Interviewer: The starting design is a 64-residue minibinder with this sequence: MSEAVRELLRAQRAGNLPEQLARFALQRVIPGVDLRDAKVTPEELERAVEVFDELEAEVRRALQ

Its target is a bacterial methylated-DNA--protein-cysteine methyltransferase, a DNA repair protein: MEQAFRGRVFETVLGPVALFCDSGEKGLKKLVFLEEGGGRGNAFSSDAPLLKEAEKQLLEYLAGKRIRFDLPLLPEGRPFQQRVWEALLGIPFGETRSYKDIALALGQPGASRAVGNANGRNPLPIFIPCHRVIAADGSLGGYSGGLLRKVFFLRLEKSRT

Co-folded model of the target and the binder:
Amino acid sequence: MEQAFRGRVFETVLGPVALFCDSGEKGLKKLVFLEEGGGRGNAFSSDAPLLKEAEKQLLEYLAGKRIRFDLPLLPEGRPFQQRVWEALLGIPFGETRSYKDIALALGQPGASRAVGNANGRNPLPIFIPCHRVIAADGSLGGYSGGLLRKVFFLRLEKSRT
Amino acid sequence: MSEAVRELLRAQRAGNLPEQLARFALQRVIPGVDLRDAKVTPEELERAVEVFDELEAEVRRALQ
């Protein structure tokens, strides 16, 4: 309970999502892709102003009408994870990087595997653009962000560039 | 009309066309891929994005 959040559930072209911010509305904490119908009619959906603005910007991005987010982000993680996620925020819309590129940008050229692990643990996919990092070894395993969603985001960004 | 396009038209009516486009694109580039545990090269991913566009264009033409 130390991580009390305010949450908002809404539909997207990729299915329903749940978006969370801290109770003080200082920043976004987490985005979760829900199963079809899993969030529909959720009586606990918050109308917090930060969450409504984040929904608007996310829907604009998914519609191809936005290339940059202007939202405070407060992802929780260890210092190294935070550095990786900050580096991801520097990848422009429509561009991609390798894990090696990110490791070099962090001044830790031997840390590509650790960068990949941090990338996969990103609590705010889309807002922190982990989909813009492409591993040569195909380390897209698991359901974090999903391979299908990654294909969609990369295609979306390619069509705008 | 191909079987793929027929299924994608059903997906559009069901409201999940983007997800099915991505599925069909990846399966065409990597036959037999297990989407829950796939390892995909950057080249394969770029190819999947191209196939996604091709399939979407085919669906759009079929709807006209």
């Amino acid at each position: 309970m130390e991580q009390a959040f305010r949450g908002r559930v809404f539909e997207t072209v990729l299915g329903p999502v749940a978006l969370f911010c801290d109770s003080g509305e200082k920043g976004l904490k987490k985005l979760v892709f829900l199963e079809e119908g899993g969030g529909r009619g959720n009586a606990f959906s918050s109308d917090a102003p930060l969450l409504k603005e984040a929904e608007k910007q996310l829907l604009e991005y998914l519609a191809g009408k936005r290339i940059r987010f202007d939202l405070p982000l407060l992802p929780e993680g260890r210092p190294f994870q935070q550095r990786v996620w900050e580096a991801l925020l520097g990848i422009p819309f429509g561009e991609t990087r390798s894990y090696k590129d990110i490791a070099l940008a962090l001044g830790q050229p031997g840390a590509s595997r650790a960068v990949g692990n941090a990338n996969g643990r990103n609590p705010l996919p889309i807002f922190i653009p982990c989909h813009r990092v492409i591993a040569a070894d195909g380390s897209l395993g698991g359901y974090s962000g999903g391979l299908l969603r990654k294909v969609f985001f990369l295609r979306l960004e390619k069509s705008r560039t | 009309m191909s079987e793929a396009v027929r299924e994608l038209l059903r997906a559009q009516r069901a409201g999940n066309l983007p997800e099915q486009l991505a599925r069909f694109a990846l399966q065409r580039v990597i036959p037999g891929v297990d989407l829950r545990d796939a390892k995909v090269t950057p080249e394969e991913l770029e190819r999947a994005v191209e196939v996604f566009d091709e399939l979407e264009a085919e669906v759009r033409r079929a709807l006209q």

How does the binder sit on it?

Designer: The prediction doesn't settle on a placement, so there are no starting contacts to rely on. Every structure and effect we discuss is computed from a modelled interface, not measured.

Interviewer: The first round makes two mutations in the binder, L26I and K39Q. What do they do?

Designer: Leu26 is in the second helix and Lys39 in a loop, neither with a known partner. The pair is predicted to bind worse than the start. Isoleucine moves a branch closer to the backbone and glutamine removes a positive charge, but the placement stays uncertain, so contacts can't explain the result.

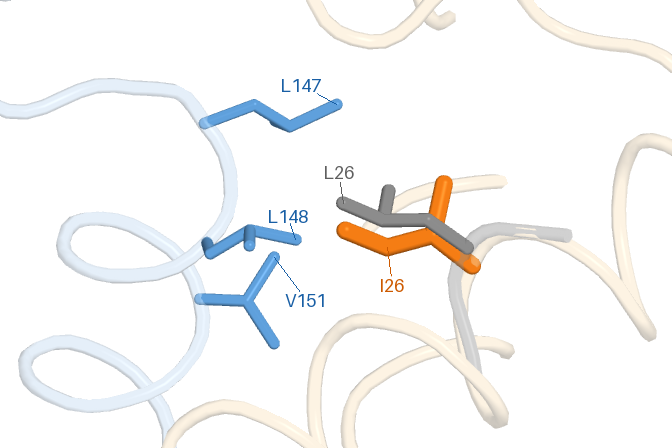
L26I near the target's Leu147, Leu148 and Val151, with the old side chain gray, the new one orange and target residues blue, as in the other close-ups. The close-ups each come from a single predicted structure, whose polar contacts are dashed; the text goes by what most predictions agree on, which may be fewer bonds.

Interviewer: What about L26M together with F52V?

Designer: Phe52 is in the third helix and, like Leu26, has no dependable contact. Computed binding goes down. Methionine is more flexible than leucine and valine much smaller than phenylalanine, but without a trustworthy pose I can't say which matters.

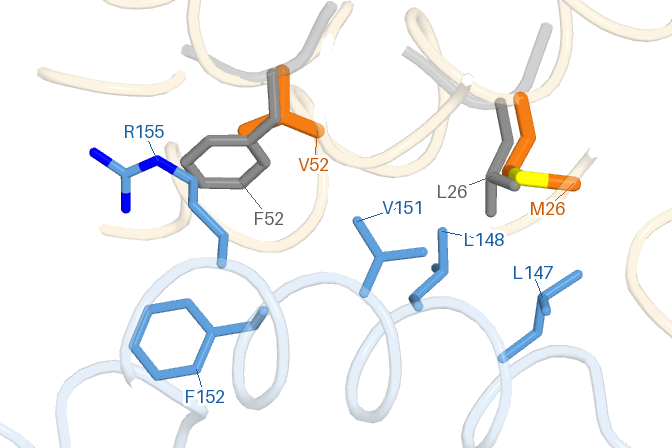
L26M and F52V with the target's Leu147, Leu148, Val151, Phe152 and Arg155.

Interviewer: Next come two aromatic rings, R23F and L45Y.

Designer: They replace Arg23 in the second helix and Leu45 in the third, whose partners are also unknown. This variant is less likely to bind, by the model. It still finds no definite position on the target, leaving the cause open.

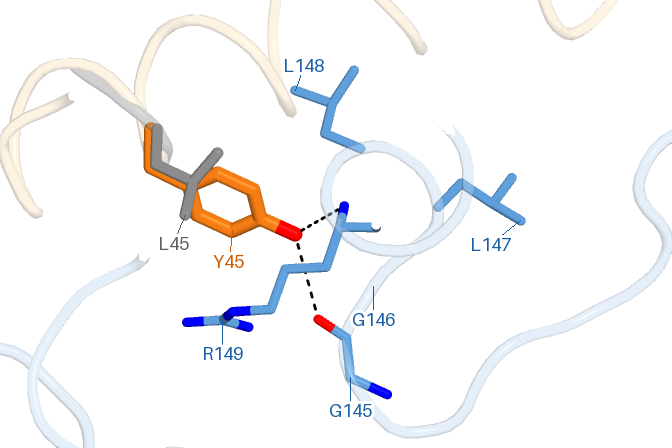
L45Y near the target's Gly145, Gly146, Leu147, Leu148 and Arg149, with the old binder laid onto the new pose.

Interviewer: And V40M on its own?

Designer: Val40 is a loop residue with no established contact in the starting design. The mutation is predicted to be damaging. The longer side chain brings no reliable pose, so I have no structural explanation.

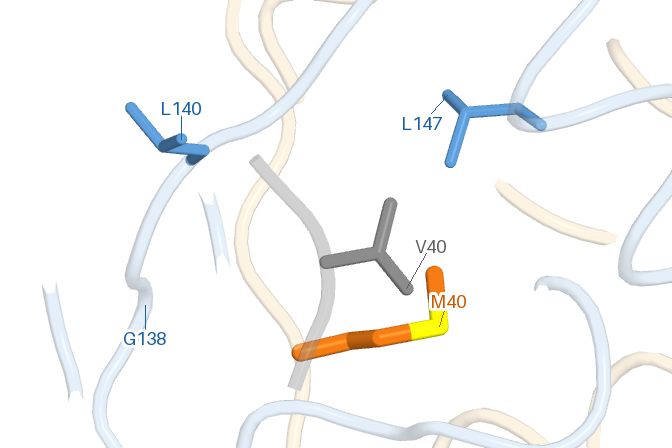
V40M with the target's Gly138, Leu140 and Leu147.

Interviewer: What happens with V49F?

Designer: Val49 is a small hydrophobic residue in the third helix, again without a known partner. Here the design is predicted to bind far better, and it becomes the current lead. There is now a credible pose, with Phe49 lying against Val151, Leu154, Arg155 and Lys158 on a target helix.

Arginine and lysine have long hydrocarbon stems beneath their charged tips, so together with valine and leucine they can form a nonpolar bed. The ring probably fills a space there that valine is too short to reach. As the only mutation in this round, it gets the credit.

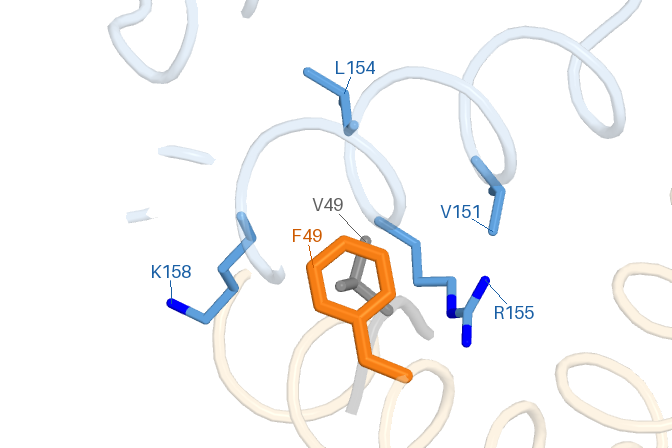
V49F with the target's Val151, Leu154, Arg155 and Lys158.

Interviewer: On that background, how do N16P and F52Y fare?

Designer: Asn16, in the loop before the second helix, has no consistent target contact, while Phe52 rests against the target's Phe152 and Arg155. The modelled interface improves, and both mutations join V49F in the current lead. Pro16 touches the target's Leu14, and Tyr52 stays against Arg155 but no longer meets Phe152. Proline may stiffen the loop while adding a nonpolar contact, and a tyrosine ring suits an arginine neighbor. Since they arrive together, I can't divide the credit.

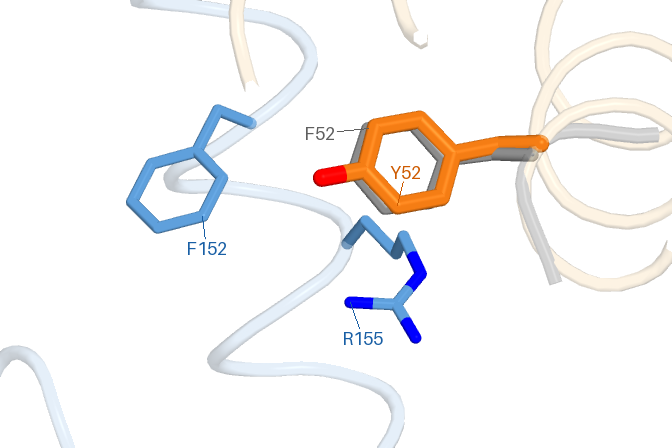
F52Y with the target's Phe152 and Arg155.

Interviewer: Position 52 changes again with Y52H. What follows?

Designer: Tyr52 has the target's Arg155 as its partner. With histidine, computed binding goes down sharply. His52 still touches Arg155 and even forms a hydrogen bond to it, but the binder's Glu19 loses contact with the target's Leu148, and Ala22 loses both Leu148 and Val151. My inference is that the smaller, more polar ring changes how the binder sits, at a cost to the second helix that a new hydrogen bond doesn't repay.

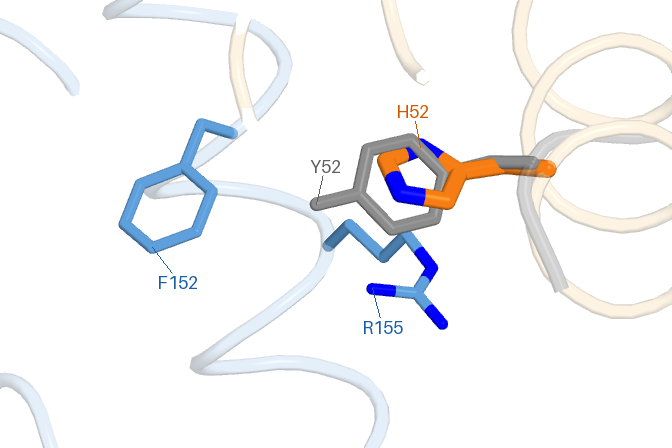
Y52H with the target's Phe152 and Arg155.

Interviewer: What does P42R do?

Designer: Pro42, at the start of the third helix, nestles against Gly138 and Ser139 in a target loop. The variant is predicted to bind worse. Arg42 keeps Gly138, loses Ser139 and makes no salt bridge with the target's nearby Asp137. A compact, rigid proline probably fits this loop and starts the helix better than a long, flexible side chain.

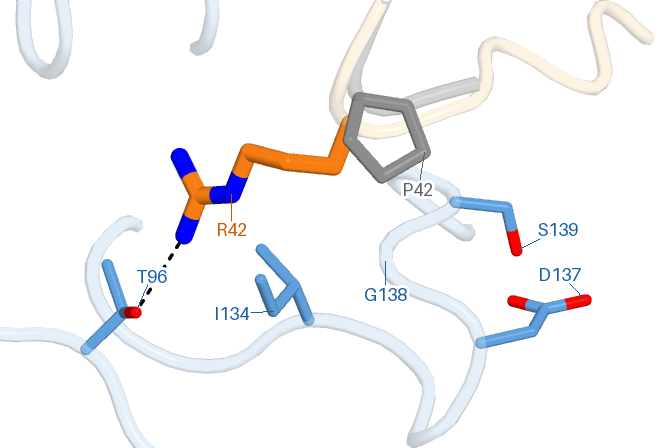
P42R with the target's Thr96, Ile134, Asp137, Gly138 and Ser139.

Interviewer: The next round changes two glutamates, with E19D and E56Y.

Designer: Glu19, in the second helix, lies along the target's Leu148 and Arg149 and forms a salt bridge with the latter. Glu56, in the third, pairs with Arg155. The modelled interface deteriorates badly. Asp19 keeps the salt bridge but loses the packing, Tyr56 finds no lasting partner, and the binder's Leu35 comes away from Leu148. Aspartate may be too short to cover that surface, and tyrosine can't supply the lost charge. Either could account for the drop.

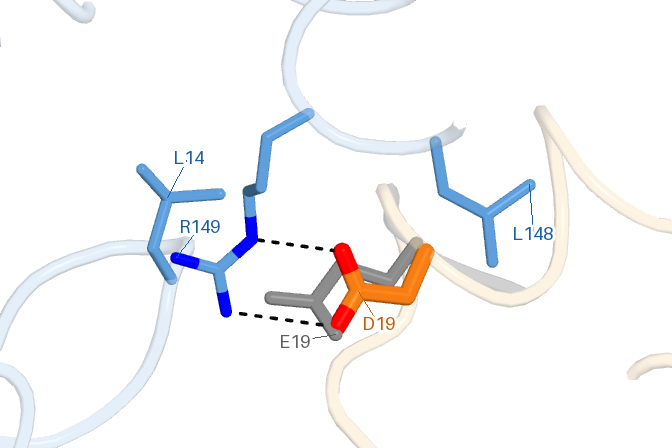
E19D with the target's Leu14, Leu148 and Arg149.

Interviewer: How about reversing a charge with R23E?

Designer: The binder's Arg23 leans on the target's Leu148. The change is predicted to be very damaging. Glu23 still touches Leu148, so the contacts don't explain it. Possibly arginine's longer stem covers the leucine better, or a negative charge is unwelcome one helical turn from the binder's own Glu19.

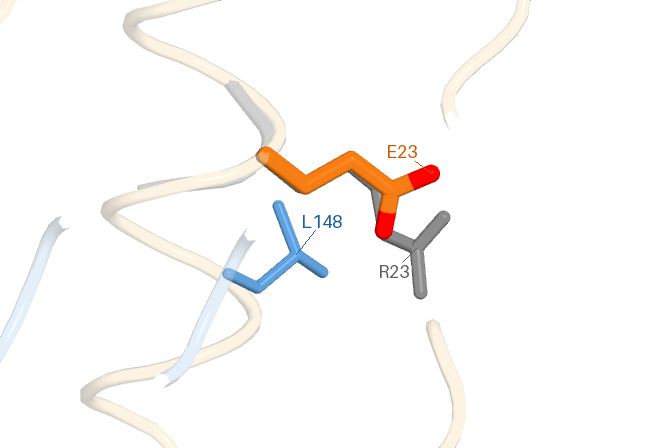
R23E with the target's Leu148.

Interviewer: Then there's P18V with V40L.

Designer: Pro18, early in the second helix, sits among the target's Val13, Leu14 and Phe152. Val40 touches Leu147, and its backbone hydrogen-bonds to that of the target's Leu140. The pair is less likely to bind, by the model.

Val18 keeps proline's partners. Leu40 touches Leu140 with no Leu147 contact, and the backbone bond passes to the binder's Ala38. Meanwhile the binder's Leu26 leaves Leu147, and Pro42 leaves Gly138 and Ser139. This suggests that the larger residue shifts the loop out of register, though the loss of proline may contribute too.

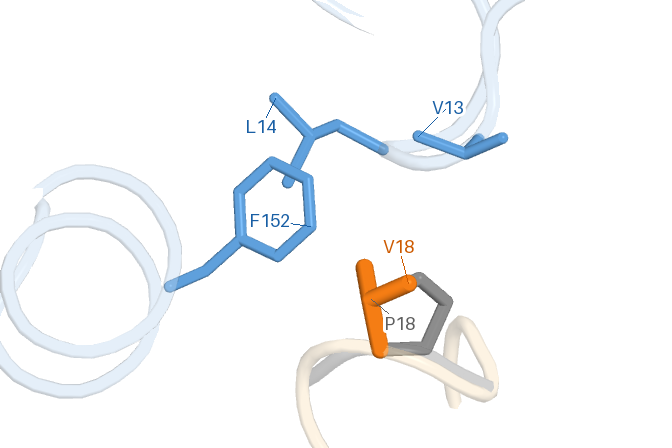
P18V with the target's Val13, Leu14 and Phe152.

Interviewer: What comes of two tryptophans, Y52W and D53W?

Designer: Both original residues meet the target's Arg155, Tyr52 through packing and Asp53 through a salt bridge. This design is predicted to bind much worse. Trp52 reaches Val151, Phe152 and Arg155, Trp53 lies against Arg155, and the binder's Glu46 gains packing with Lys158. But Asp53's salt bridge is gone, Phe49 loses Val151 and Pro42 loses Ser139. The bulk may displace well-seated neighbors, or the missing charge may be the main cost.

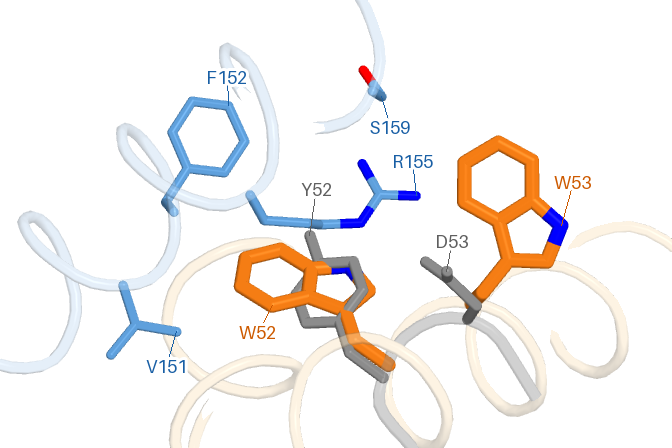
Y52W and D53W with the target's Val151, Phe152, Arg155 and Ser159.

Interviewer: And A4V with E44Q?

Designer: Ala4 is in the first helix and Glu44 in the third, and neither regularly touches the target. Computed binding goes up, so both mutations enter the current lead. The new residues make no consistent target contact either, and the binder's Leu35 loses its contact with Leu148. The interface offers no explanation. An effect on the binder's own fold or overall charge is conceivable, but that is a guess.

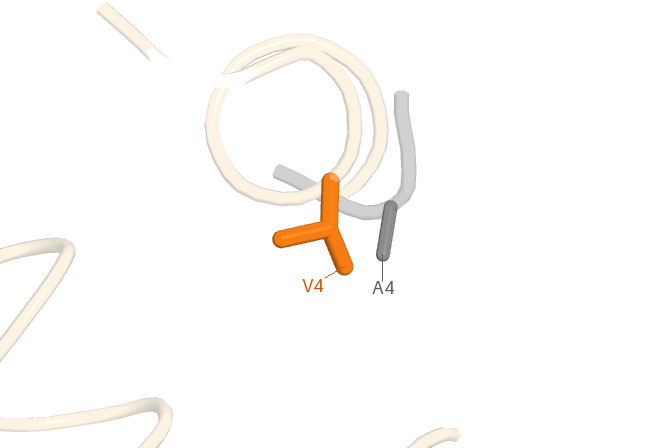
A4V, with no target residue close enough to be drawn.

Interviewer: Back in the first loop, what does P16F do?

Designer: Pro16 rests against the target's Leu14. With phenylalanine, the design is far less likely to bind, by the model, and its placement becomes uncertain. The ring may be too large, or the loop may benefit from proline's rigidity. Asparagine allowed a pose earlier, so proline isn't strictly required.

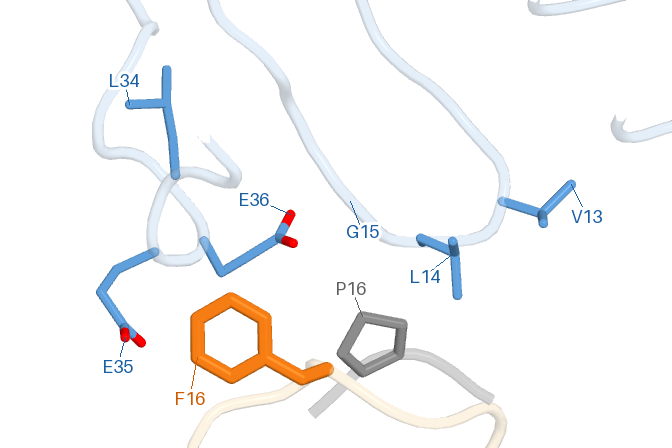
P16F near the target's Val13, Leu14, Gly15, Leu34, Glu35 and Glu36, with the variant laid onto the earlier design's pose.

Interviewer: What about L26Y and E56P?

Designer: Leu26 only grazes the target's Leu147, Leu148 and Val151, and Glu56 has its salt bridge with Arg155. Computed binding goes down steeply, and no reliable pose remains. Proline within a helix removes a backbone hydrogen bond, and here it also removes a charge. Tyrosine could crowd the space around position 26. Both are plausible causes, and this round doesn't separate them.

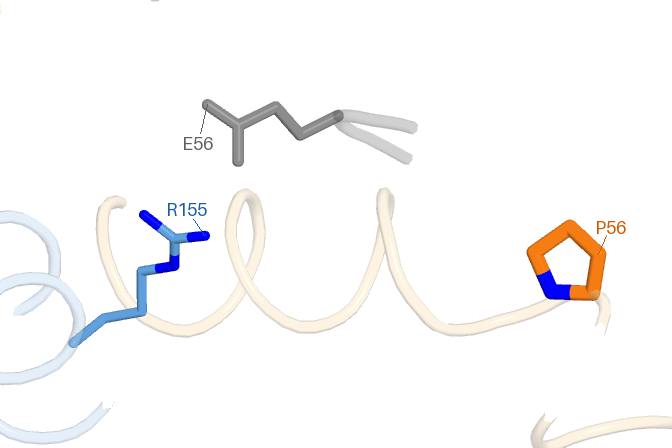
E56P near the target's Arg155, with the variant laid onto the earlier design's pose.

Interviewer: How do the conservative mutations E19Q and K39R turn out?

Designer: Glu19 has its packing with the target's Leu148 and Arg149, plus the salt bridge to Arg149. Lys39 pairs with the target's Asp137 and touches Ser139. Together the mutations are predicted to be damaging. Gln19 retains the packing without the salt bridge, while Arg39 keeps lysine's contacts and adds a hydrogen bond to Ser139.

I suspect the lost charge. Taken with the aspartate variant, it suggests position 19 needs both length and negative charge, although neither substitution appears alone.

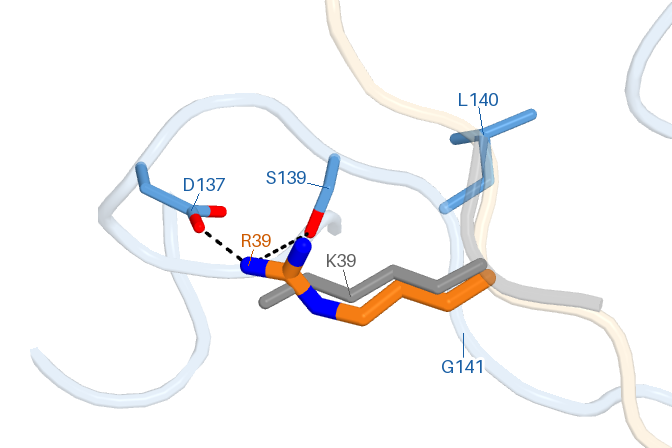
K39R with the target's Asp137, Ser139, Leu140 and Gly141.

Interviewer: What happens with E46Q and F49M?

Designer: In the third helix, Glu46 forms a salt bridge with the target's Lys158, and Phe49 spans Val151, Leu154, Arg155 and Lys158. The modelled interface deteriorates. Gln46 makes a hydrogen bond in place of the salt bridge, and Met49 keeps Arg155 and Lys158 but misses Val151 and Leu154. A slender chain probably covers that patch less well than a ring, though the lost charge could matter as well.

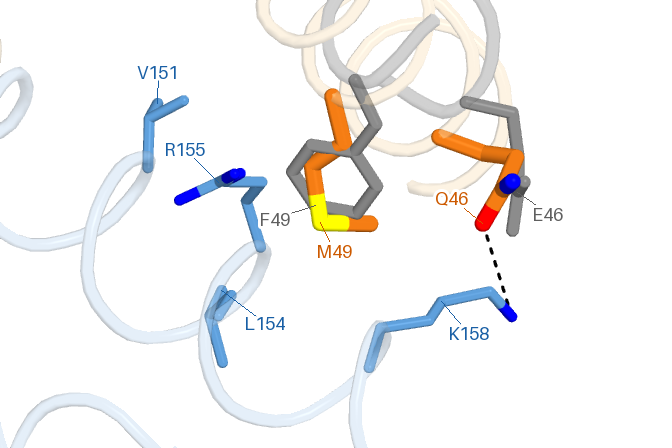
F49M and E46Q with the target's Val151, Leu154, Arg155 and Lys158.

Interviewer: And A22N with R23Q?

Designer: Ala22 tucks against the target's Leu148 and Val151, with Arg23 beside it on Leu148. The variant is predicted to bind far worse, and it has no settled placement. Asparagine would push a larger, polar group into a close hydrophobic contact. However, replacing Arg23 alone with glutamate was already very costly in the model, so position 22 can't take all the blame.

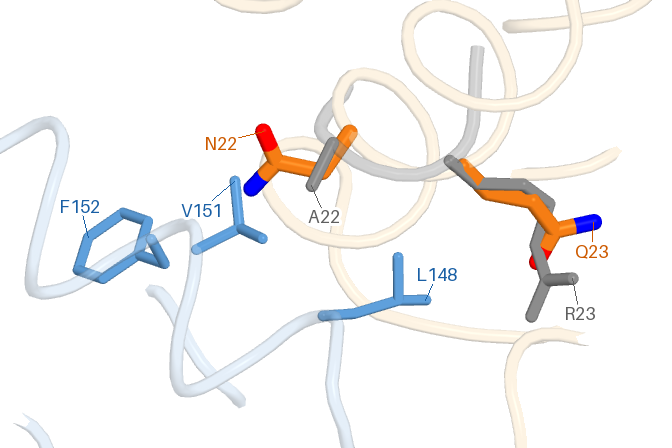
A22N and R23Q with the target's Leu148, Val151 and Phe152.

Interviewer: Which design comes out best overall?

Designer: The one carrying A4V, N16P, E44Q, V49F and F52Y. It is predicted to bind far better than the start, with a confidently modelled interface. Its sequence is: MSEVVRELLRAQRAGPLPEQLARFALQRVIPGVDLRDAKVTPEQLERAFEVYDELEAEVRRALQ

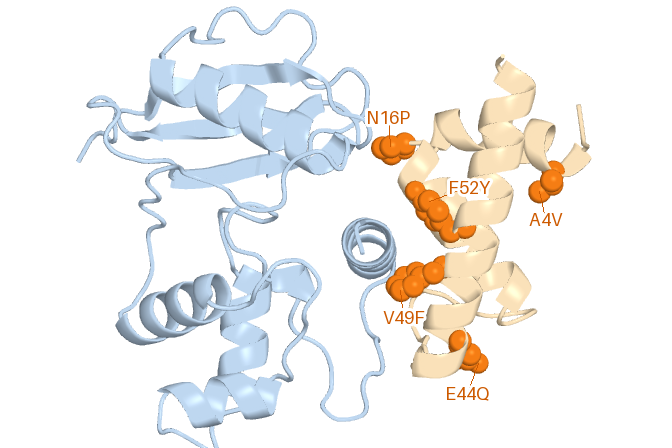
The whole final complex, with the target pale blue, the binder pale orange and the side chains that differ from the start shown as orange spheres.

Interviewer: So what does this target want from a binder?

Designer: The predictions favor close nonpolar packing along the target helix from Leu147 to Lys158, bordered by complementary charges. The clearest preference is for phenylalanine at binder position 49, against Val151, Leu154, Arg155 and Lys158. Around it, the best design has Leu45 against Leu140 and Val151, and Tyr52 against Arg155. Small Ala22 and long Arg23 cover Leu148, while Pro16 and Pro18 meet the patch formed by Val13, Leu14 and Phe152.

For charge, the predictions favor keeping Glu19 opposite the target's Arg149, Glu46 opposite Lys158, Asp53 and Glu56 opposite Arg155, and a positive residue at 39 opposite Asp137. That evidence is softer, because those positions change only in paired mutations. Compact Val40 and Pro42 fit the target loop from Gly138 to Leu140, with a backbone hydrogen bond from Val40.

The model argues against histidine at 52, glutamate at 23, bulky residues at 16, 40 or 42, and paired tryptophans at 52 and 53. Proline within the third helix and a polar group at 22 also look risky. An added hydrogen bond or larger ring is no predicted gain when the surrounding packing and salt bridges give way.